# Nanobody variants against Ferrimonas YfcL

A phenylalanine on a helix of YfcL, a protein from Ferrimonas, marked the site for this nanobody. In the starting model, both CDR1 and CDR3 leaned on its ring, with acidic residues nearby.

Target sequence: MLERWDEICHQWVAEHLENGSDDEVFASGYLQGHFAVVLAGLEQQAEVSLTDLESRMEAHLEQARSELAPGDMALVQGAWAELAQRLS

Starting nanobody, 121 residues: QWQLVESGGGLVQAGGSLRLSCTASGFTGRIAYFAWYRQTAGNEREWVAFINFAGFTLYAKSVKGRFTISRDNAKNTVYLQMNSLKPEDTAVYYCATRGSVSSELEGKRYWGQGTPVTVSS

Backbone model:
Amino acid sequence: MLERWDEICHQWVAEHLENGSDDEVFASGYLQGHFAVVLAGLEQQAEVSLTDLESRMEAHLEQARSELAPGDMALVQGAWAELAQRLS
Amino acid sequence: QWQLVESGGGLVQAGGSLRLSCTASGFTGRIAYFAWYRQTAGNEREWVAFINFAGFTLYAKSVKGRFTISRDNAKNTVYLQMNSLKPEDTAVYYCATRGSVSSELEGKRYWGQGTPVTVSS
């Protein structure tokens, strides 16, 4: 399951890097960084669910709020919503 | 205050190699990504390579397989190793990033001064 989620995310980021705006490149590229960290953490668990992934991603994004400007944070939140649809 | 300083450009014969570097200072928190762009006279800057804070990389088609981007997070430095250089790689190379500098400019990409590269035939 983790390998499939990683593949979906890589393809999604590549789409934005090839055809997206600077904002889309930033948002998808930044989000992929957190997504990779979350997937690495989930590898420590015997069983993982989409709910586990979503919970960890939401926690990461709340922490990201302290380091991003509000406009950038909004872009990243939109990117997560887009990726999460593809994972379900 | 904030700075992006490129170095490593120069004159090289076709088939040769150069390594560019760019050091960031004055940014607060995490730098979301680094990218290299290049610009020839009379044209817009074009994207060349990208690396995010987790080490994910992507390259423009024209340089894939020849160029390698890497970063040293401890030094806030990004590198571009350019191999098998061609005359069409001649350009001014700029590093760019998007990150925080206090609370000054939201959602802005920051640029270096550029480092010129000339590849002779």

Each step compared one nanobody mutation with the parent, the best design up to that point. All structures and changes in binding were computed, and none was measured.

## Step 1: Y33F

Y33 in CDR1 rested against the target's phenylalanine, F26. Removing its hydroxyl left predicted binding about the same, and the parent stayed. F33 touched target V25 and F26, while binder V101 and R109 gained hydrogen bonds elsewhere. The hydroxyl appeared dispensable.

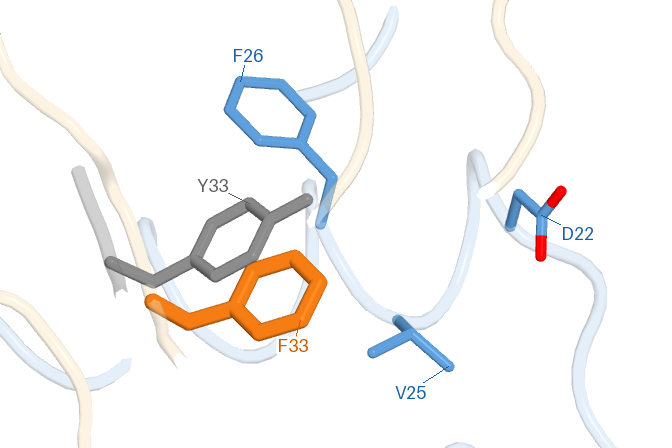
Y33F beside target D22, V25 and F26, with the old side chain gray, the new one orange and target residues blue. These views use one predicted model apiece and draw its polar contacts as dashes; the text follows the consensus of the predictions, so the two can differ.

## Step 2: R109T

R109 in CDR3 lay against target D22 and formed a salt bridge with it. Threonine brought a large predicted gain, and this variant became the parent. T109 still touched D22, without the charge pairing. A compact side chain may have fitted this spot well enough to outweigh the lost salt bridge.

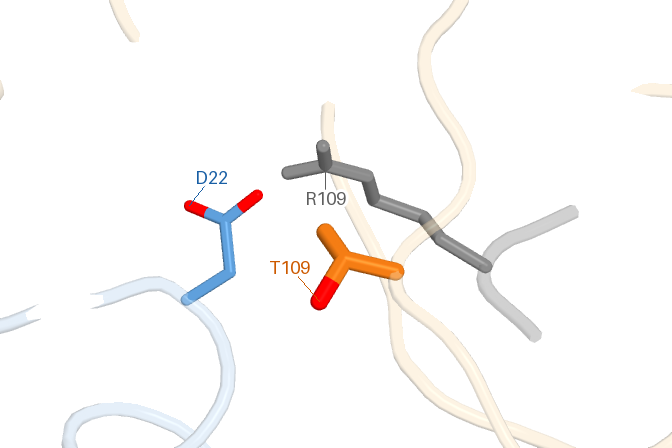
R109T next to target D22.

## Step 3: A54M

A54 in CDR2 sat against target G33. Computed binding hardly moved with methionine, so alanine was retained. M54 reached target V37 as well as G33, but the added contact may only have offset the cost of ordering a flexible side chain.

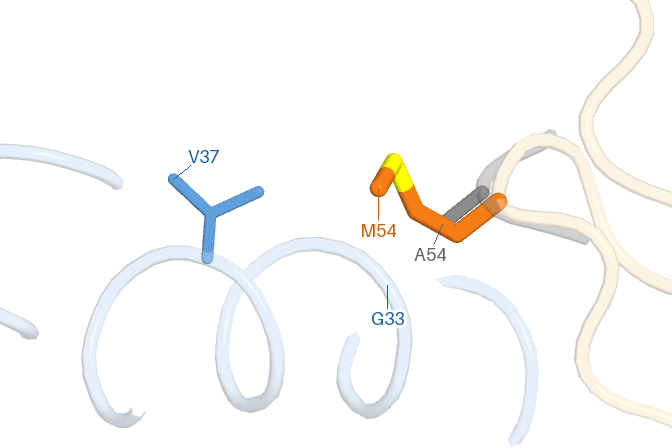
A54M with target G33 and V37.

## Step 4: T109Y

The parent's T109 in CDR3 contacted target D22. Tyrosine was predicted to impair binding severely and was dropped. Y109 still touched D22 and even hydrogen-bonded to its backbone. Since arginine and tyrosine both fared far worse than threonine, bulk was the likely problem.

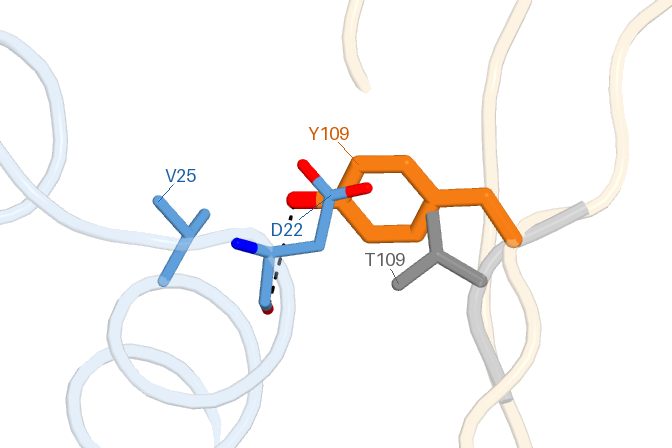
T109Y near target D22 and V25.

## Step 5: F50S

F50 in CDR2 covered target L17 and G29. With serine, computed binding went down sharply, and the parent kept F50. The variant could not be placed reliably on the target, so its contacts were uncertain. Serine was probably too small and polar to cover the nonpolar surface of a leucine and a glycine.

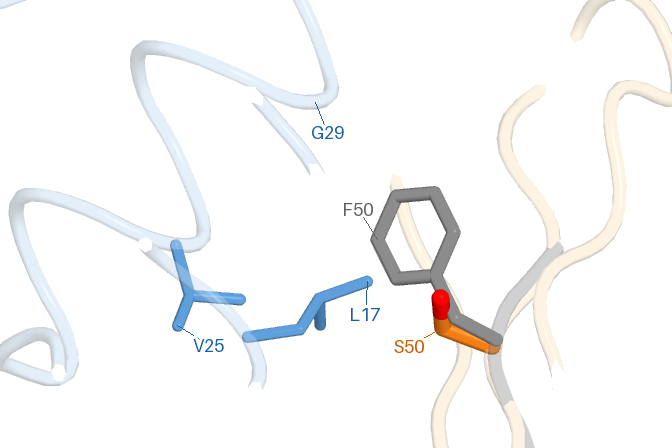
F50S laid onto the parent's pose, with target L17, V25 and G29.

## Step 6: R98S

R98 in CDR3 formed salt bridges with target D23 and D72 and lay along F26. The change to serine gave a predicted loss and was discarded. S98 still met F26, but the salt bridges vanished and the nanobody shifted. The long, positive side chain had probably helped fix its orientation.

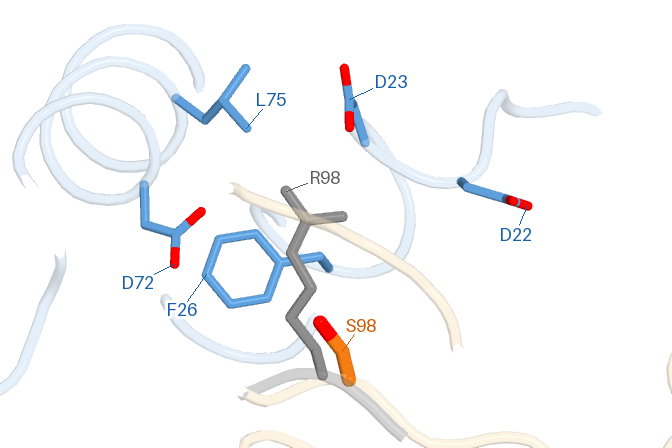
R98S among target D22, D23, F26, D72 and L75.

## Step 7: F53L

The ring of F53 in CDR2 nestled against target Y30, G33 and H34. Leucine was predicted to impair binding and was not kept. L53 found no stable contact, and binder A54 lost touch with G33. Glycine leaves a shallow hollow on a helix, which a flat ring may have filled better than a branched side chain.

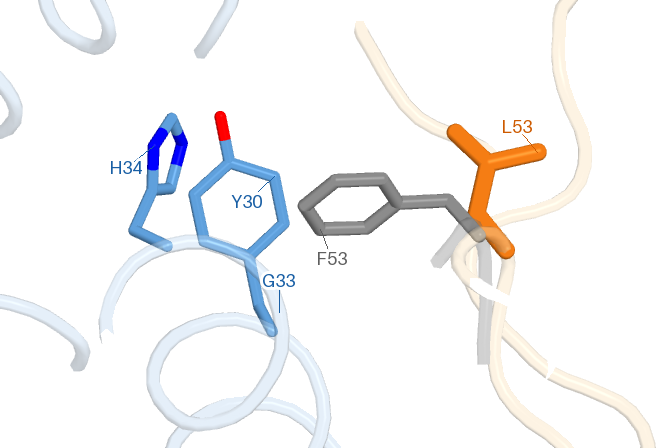
F53L facing target Y30, G33 and H34.

## Step 8: A32K

A32 in CDR1 touched target F26 and Y30. Lysine made no appreciable difference to predicted binding, and the parent stood. K32 kept those contacts and reached target E67, hydrogen-bonding to its backbone, while binder Y33 lost a contact it had in the parent with target V25. These changes may have cancelled out.

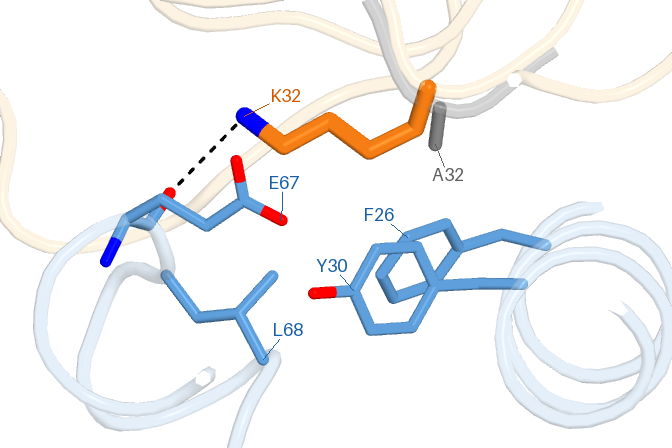
A32K with target F26, Y30, E67 and L68.

## Step 9: Y33H

In this parent, Y33 of CDR1 lay against target V25 and F26. Computed binding held level with histidine, which was not adopted. H33 touched only F26. Binder F50 picked up target V25, and binder L58 let go of target H10. Tyrosine, phenylalanine and histidine all performed similarly, suggesting that any of these rings against F26 was sufficient.

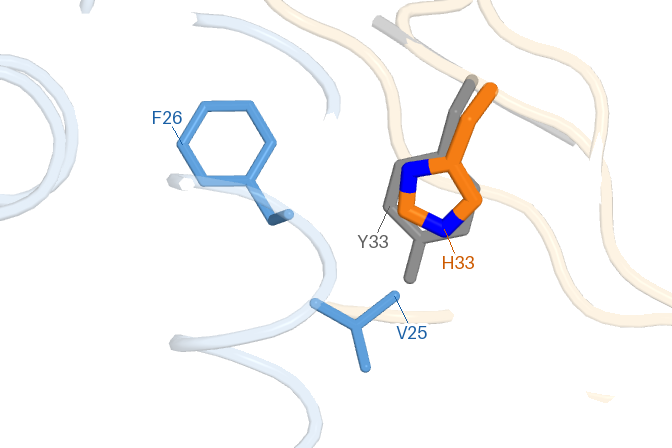
Y33H beside target V25 and F26.

## Step 10: N52H

N52 in CDR2 hydrogen-bonded to target Q32 and to the backbone of G29. Histidine produced a large predicted loss, so asparagine stayed. H52 pressed against Q32 and G33 and bonded to the G33 backbone instead. Binder F56 lost target H10 and V13, and binder L58 lost target A14. The bulkier ring probably disrupted both the original hydrogen bonds and the neighbouring packing.

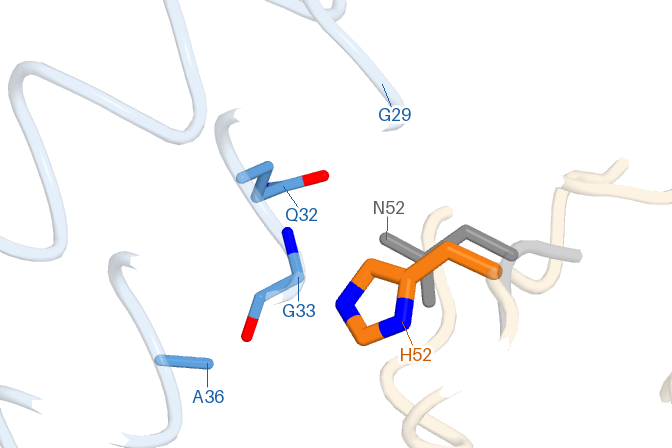
N52H with target G29, Q32, G33 and A36.

## Step 11: F53Y

F53 in CDR2 still contacted target Y30, G33 and H34. Adding a hydroxyl was predicted to improve binding, and the variant became the parent. Y53 lay against Y30 and G33 and hydrogen-bonded to the backbone of Y30 and H34, although binder A54 drew back from G33. The gain likely came from anchoring a ring that already fitted.

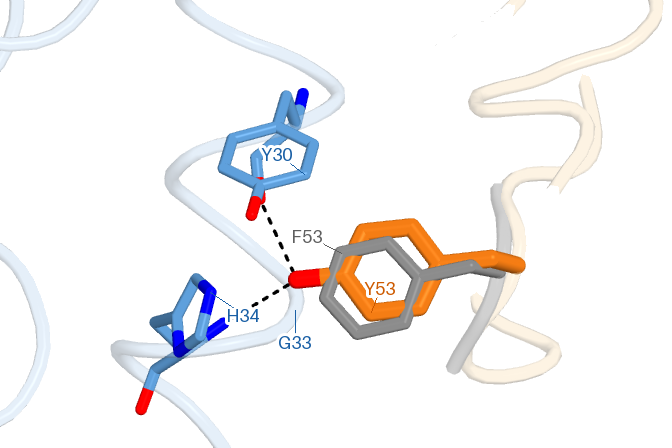
F53Y facing target Y30, G33 and H34.

## Step 12: A54M

With Y53 beside it, A54 in CDR2 only grazed target G33. Computed binding went down with methionine, and alanine remained. M54 reached target G33 and V37, as in step 3, so these contacts did not explain the loss. The two parents differed only by F53Y, suggesting that the tyrosine made a large neighbour harder to accommodate.

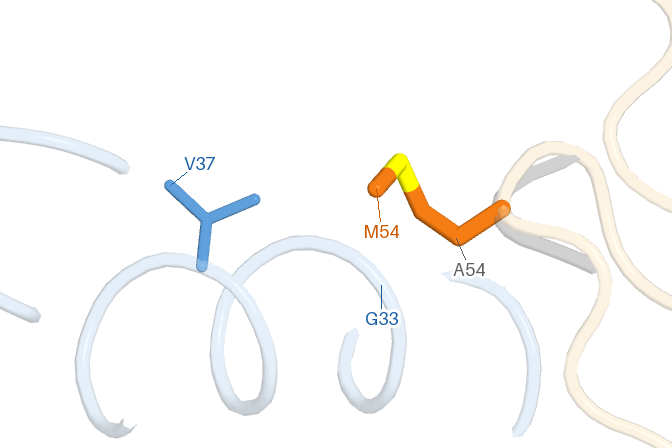
A54M near target G33 and V37.

## Step 13: S100I

S100 in CDR3 made only glancing contact with target Y30, E67 and L68. Isoleucine gave a predicted gain and was carried forward. I100 settled against Y30 and E67. Further along the loop, V101 gained a backbone-to-backbone hydrogen bond with target A69, and E104 met target A69 and P70. The larger nonpolar side chain probably filled a gap and helped seat the loop.

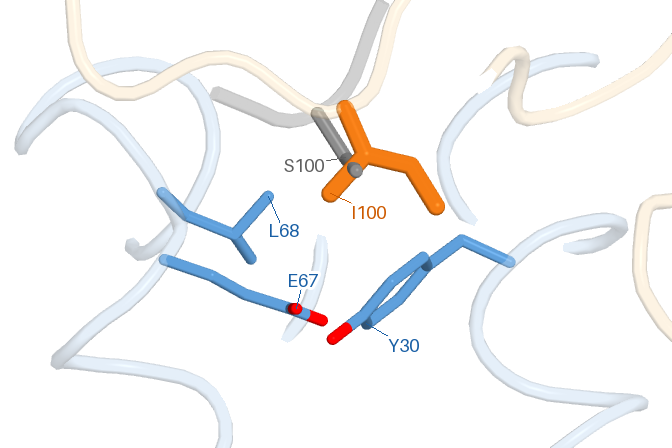
S100I with target Y30, E67 and L68.

## Step 14: S102Q

S102 in CDR3 brushed target E67, L68 and A69. Predicted binding was essentially unchanged by glutamine, and the parent was kept. Q102 touched E67 and hydrogen-bonded to the backbone of target S66. That bond may have done little more than replace one to water.

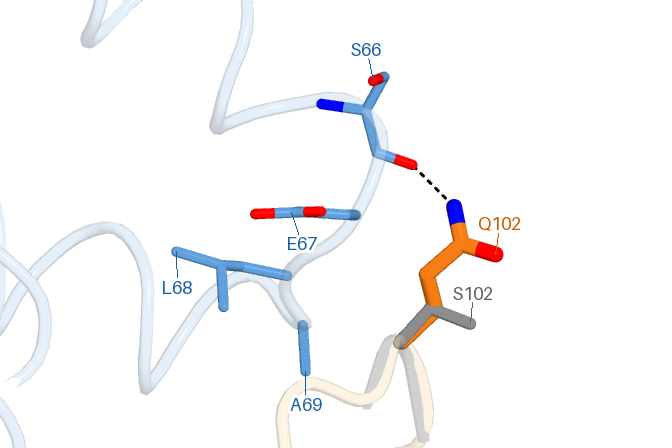
S102Q alongside target S66, E67, L68 and A69.

## Step 15: V101H

V101 in CDR3 held target A69 through a hydrogen bond between their backbones. Histidine brought neither a clear predicted gain nor a loss, so valine stayed. H101 preserved the bond, which needs no particular side chain and may explain the tolerance. Binder S102 gained contact with target E67, while binder E104 lost its hold on target A69, P70 and G71.

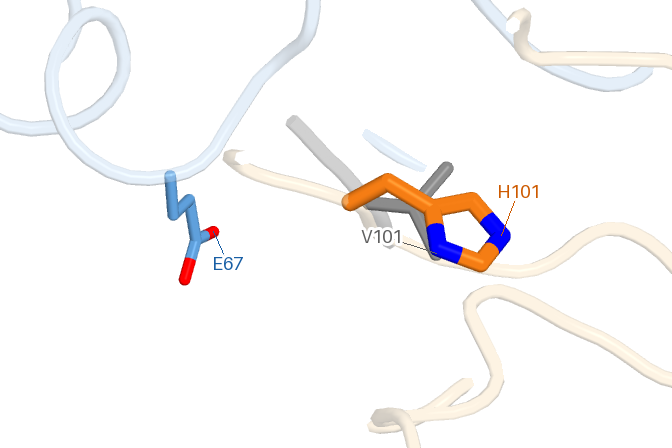
V101H near target E67.

## Step 16: Y53N

Y53 in CDR2 rested on target Y30 and G33 and bonded to the backbone of Y30 and H34. Asparagine was predicted to impair binding and was set aside. N53 made no lasting contact, and binder E104 lost target A69, P70 and G71. Although it can form hydrogen bonds, asparagine apparently lacked the reach and flat surface of the ring.

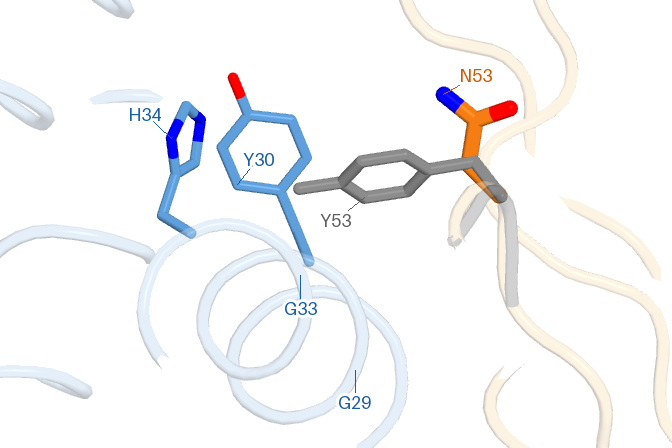
Y53N with target G29, Y30, G33 and H34.

## Final design: F53Y/S100I/R109T

The best design was the parent established in step 13, with a large predicted gain in binding over the start.

Final sequence: QWQLVESGGGLVQAGGSLRLSCTASGFTGRIAYFAWYRQTAGNEREWVAFINYAGFTLYAKSVKGRFTISRDNAKNTVYLQMNSLKPEDTAVYYCATRGIVSSELEGKTYWGQGTPVTVSS

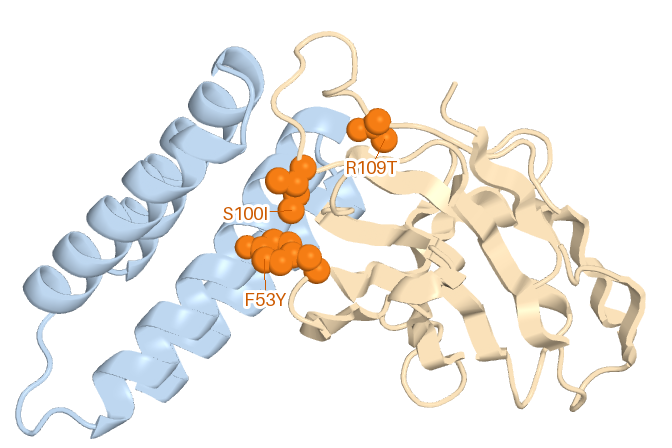
The whole final complex, with the target pale blue, the nanobody pale orange and the F53Y/S100I/R109T side chains as orange spheres.

## What the predictions favored

In CDR2, the predictions favored aromatic rings over the target's helical glycines: F50 against L17 and G29, and Y53 against Y30 and G33, with hydrogen bonds to the target backbone. Between them, the small polar N52 bonded to target G29 and Q32. Binder F56 and L58 covered the neighbouring helix, though neither was varied.

In CDR3, they favored a positive R98 pairing with target D23 and D72, a nonpolar I100 against target Y30 and E67, and a compact T109 beside target D22. Binder positions 32, 33, 101 and 102 tolerated the substitutions tried, although only rings were tested at 33, against target F26.

The changes to avoid were serine at 50 or 98, histidine at 52, leucine or asparagine at 53, methionine at 54 beside Y53, and bulky residues at 109. An extra salt bridge or hydrogen bond did not by itself ensure a predicted gain, and the fit of the side chain appeared to matter at least as much.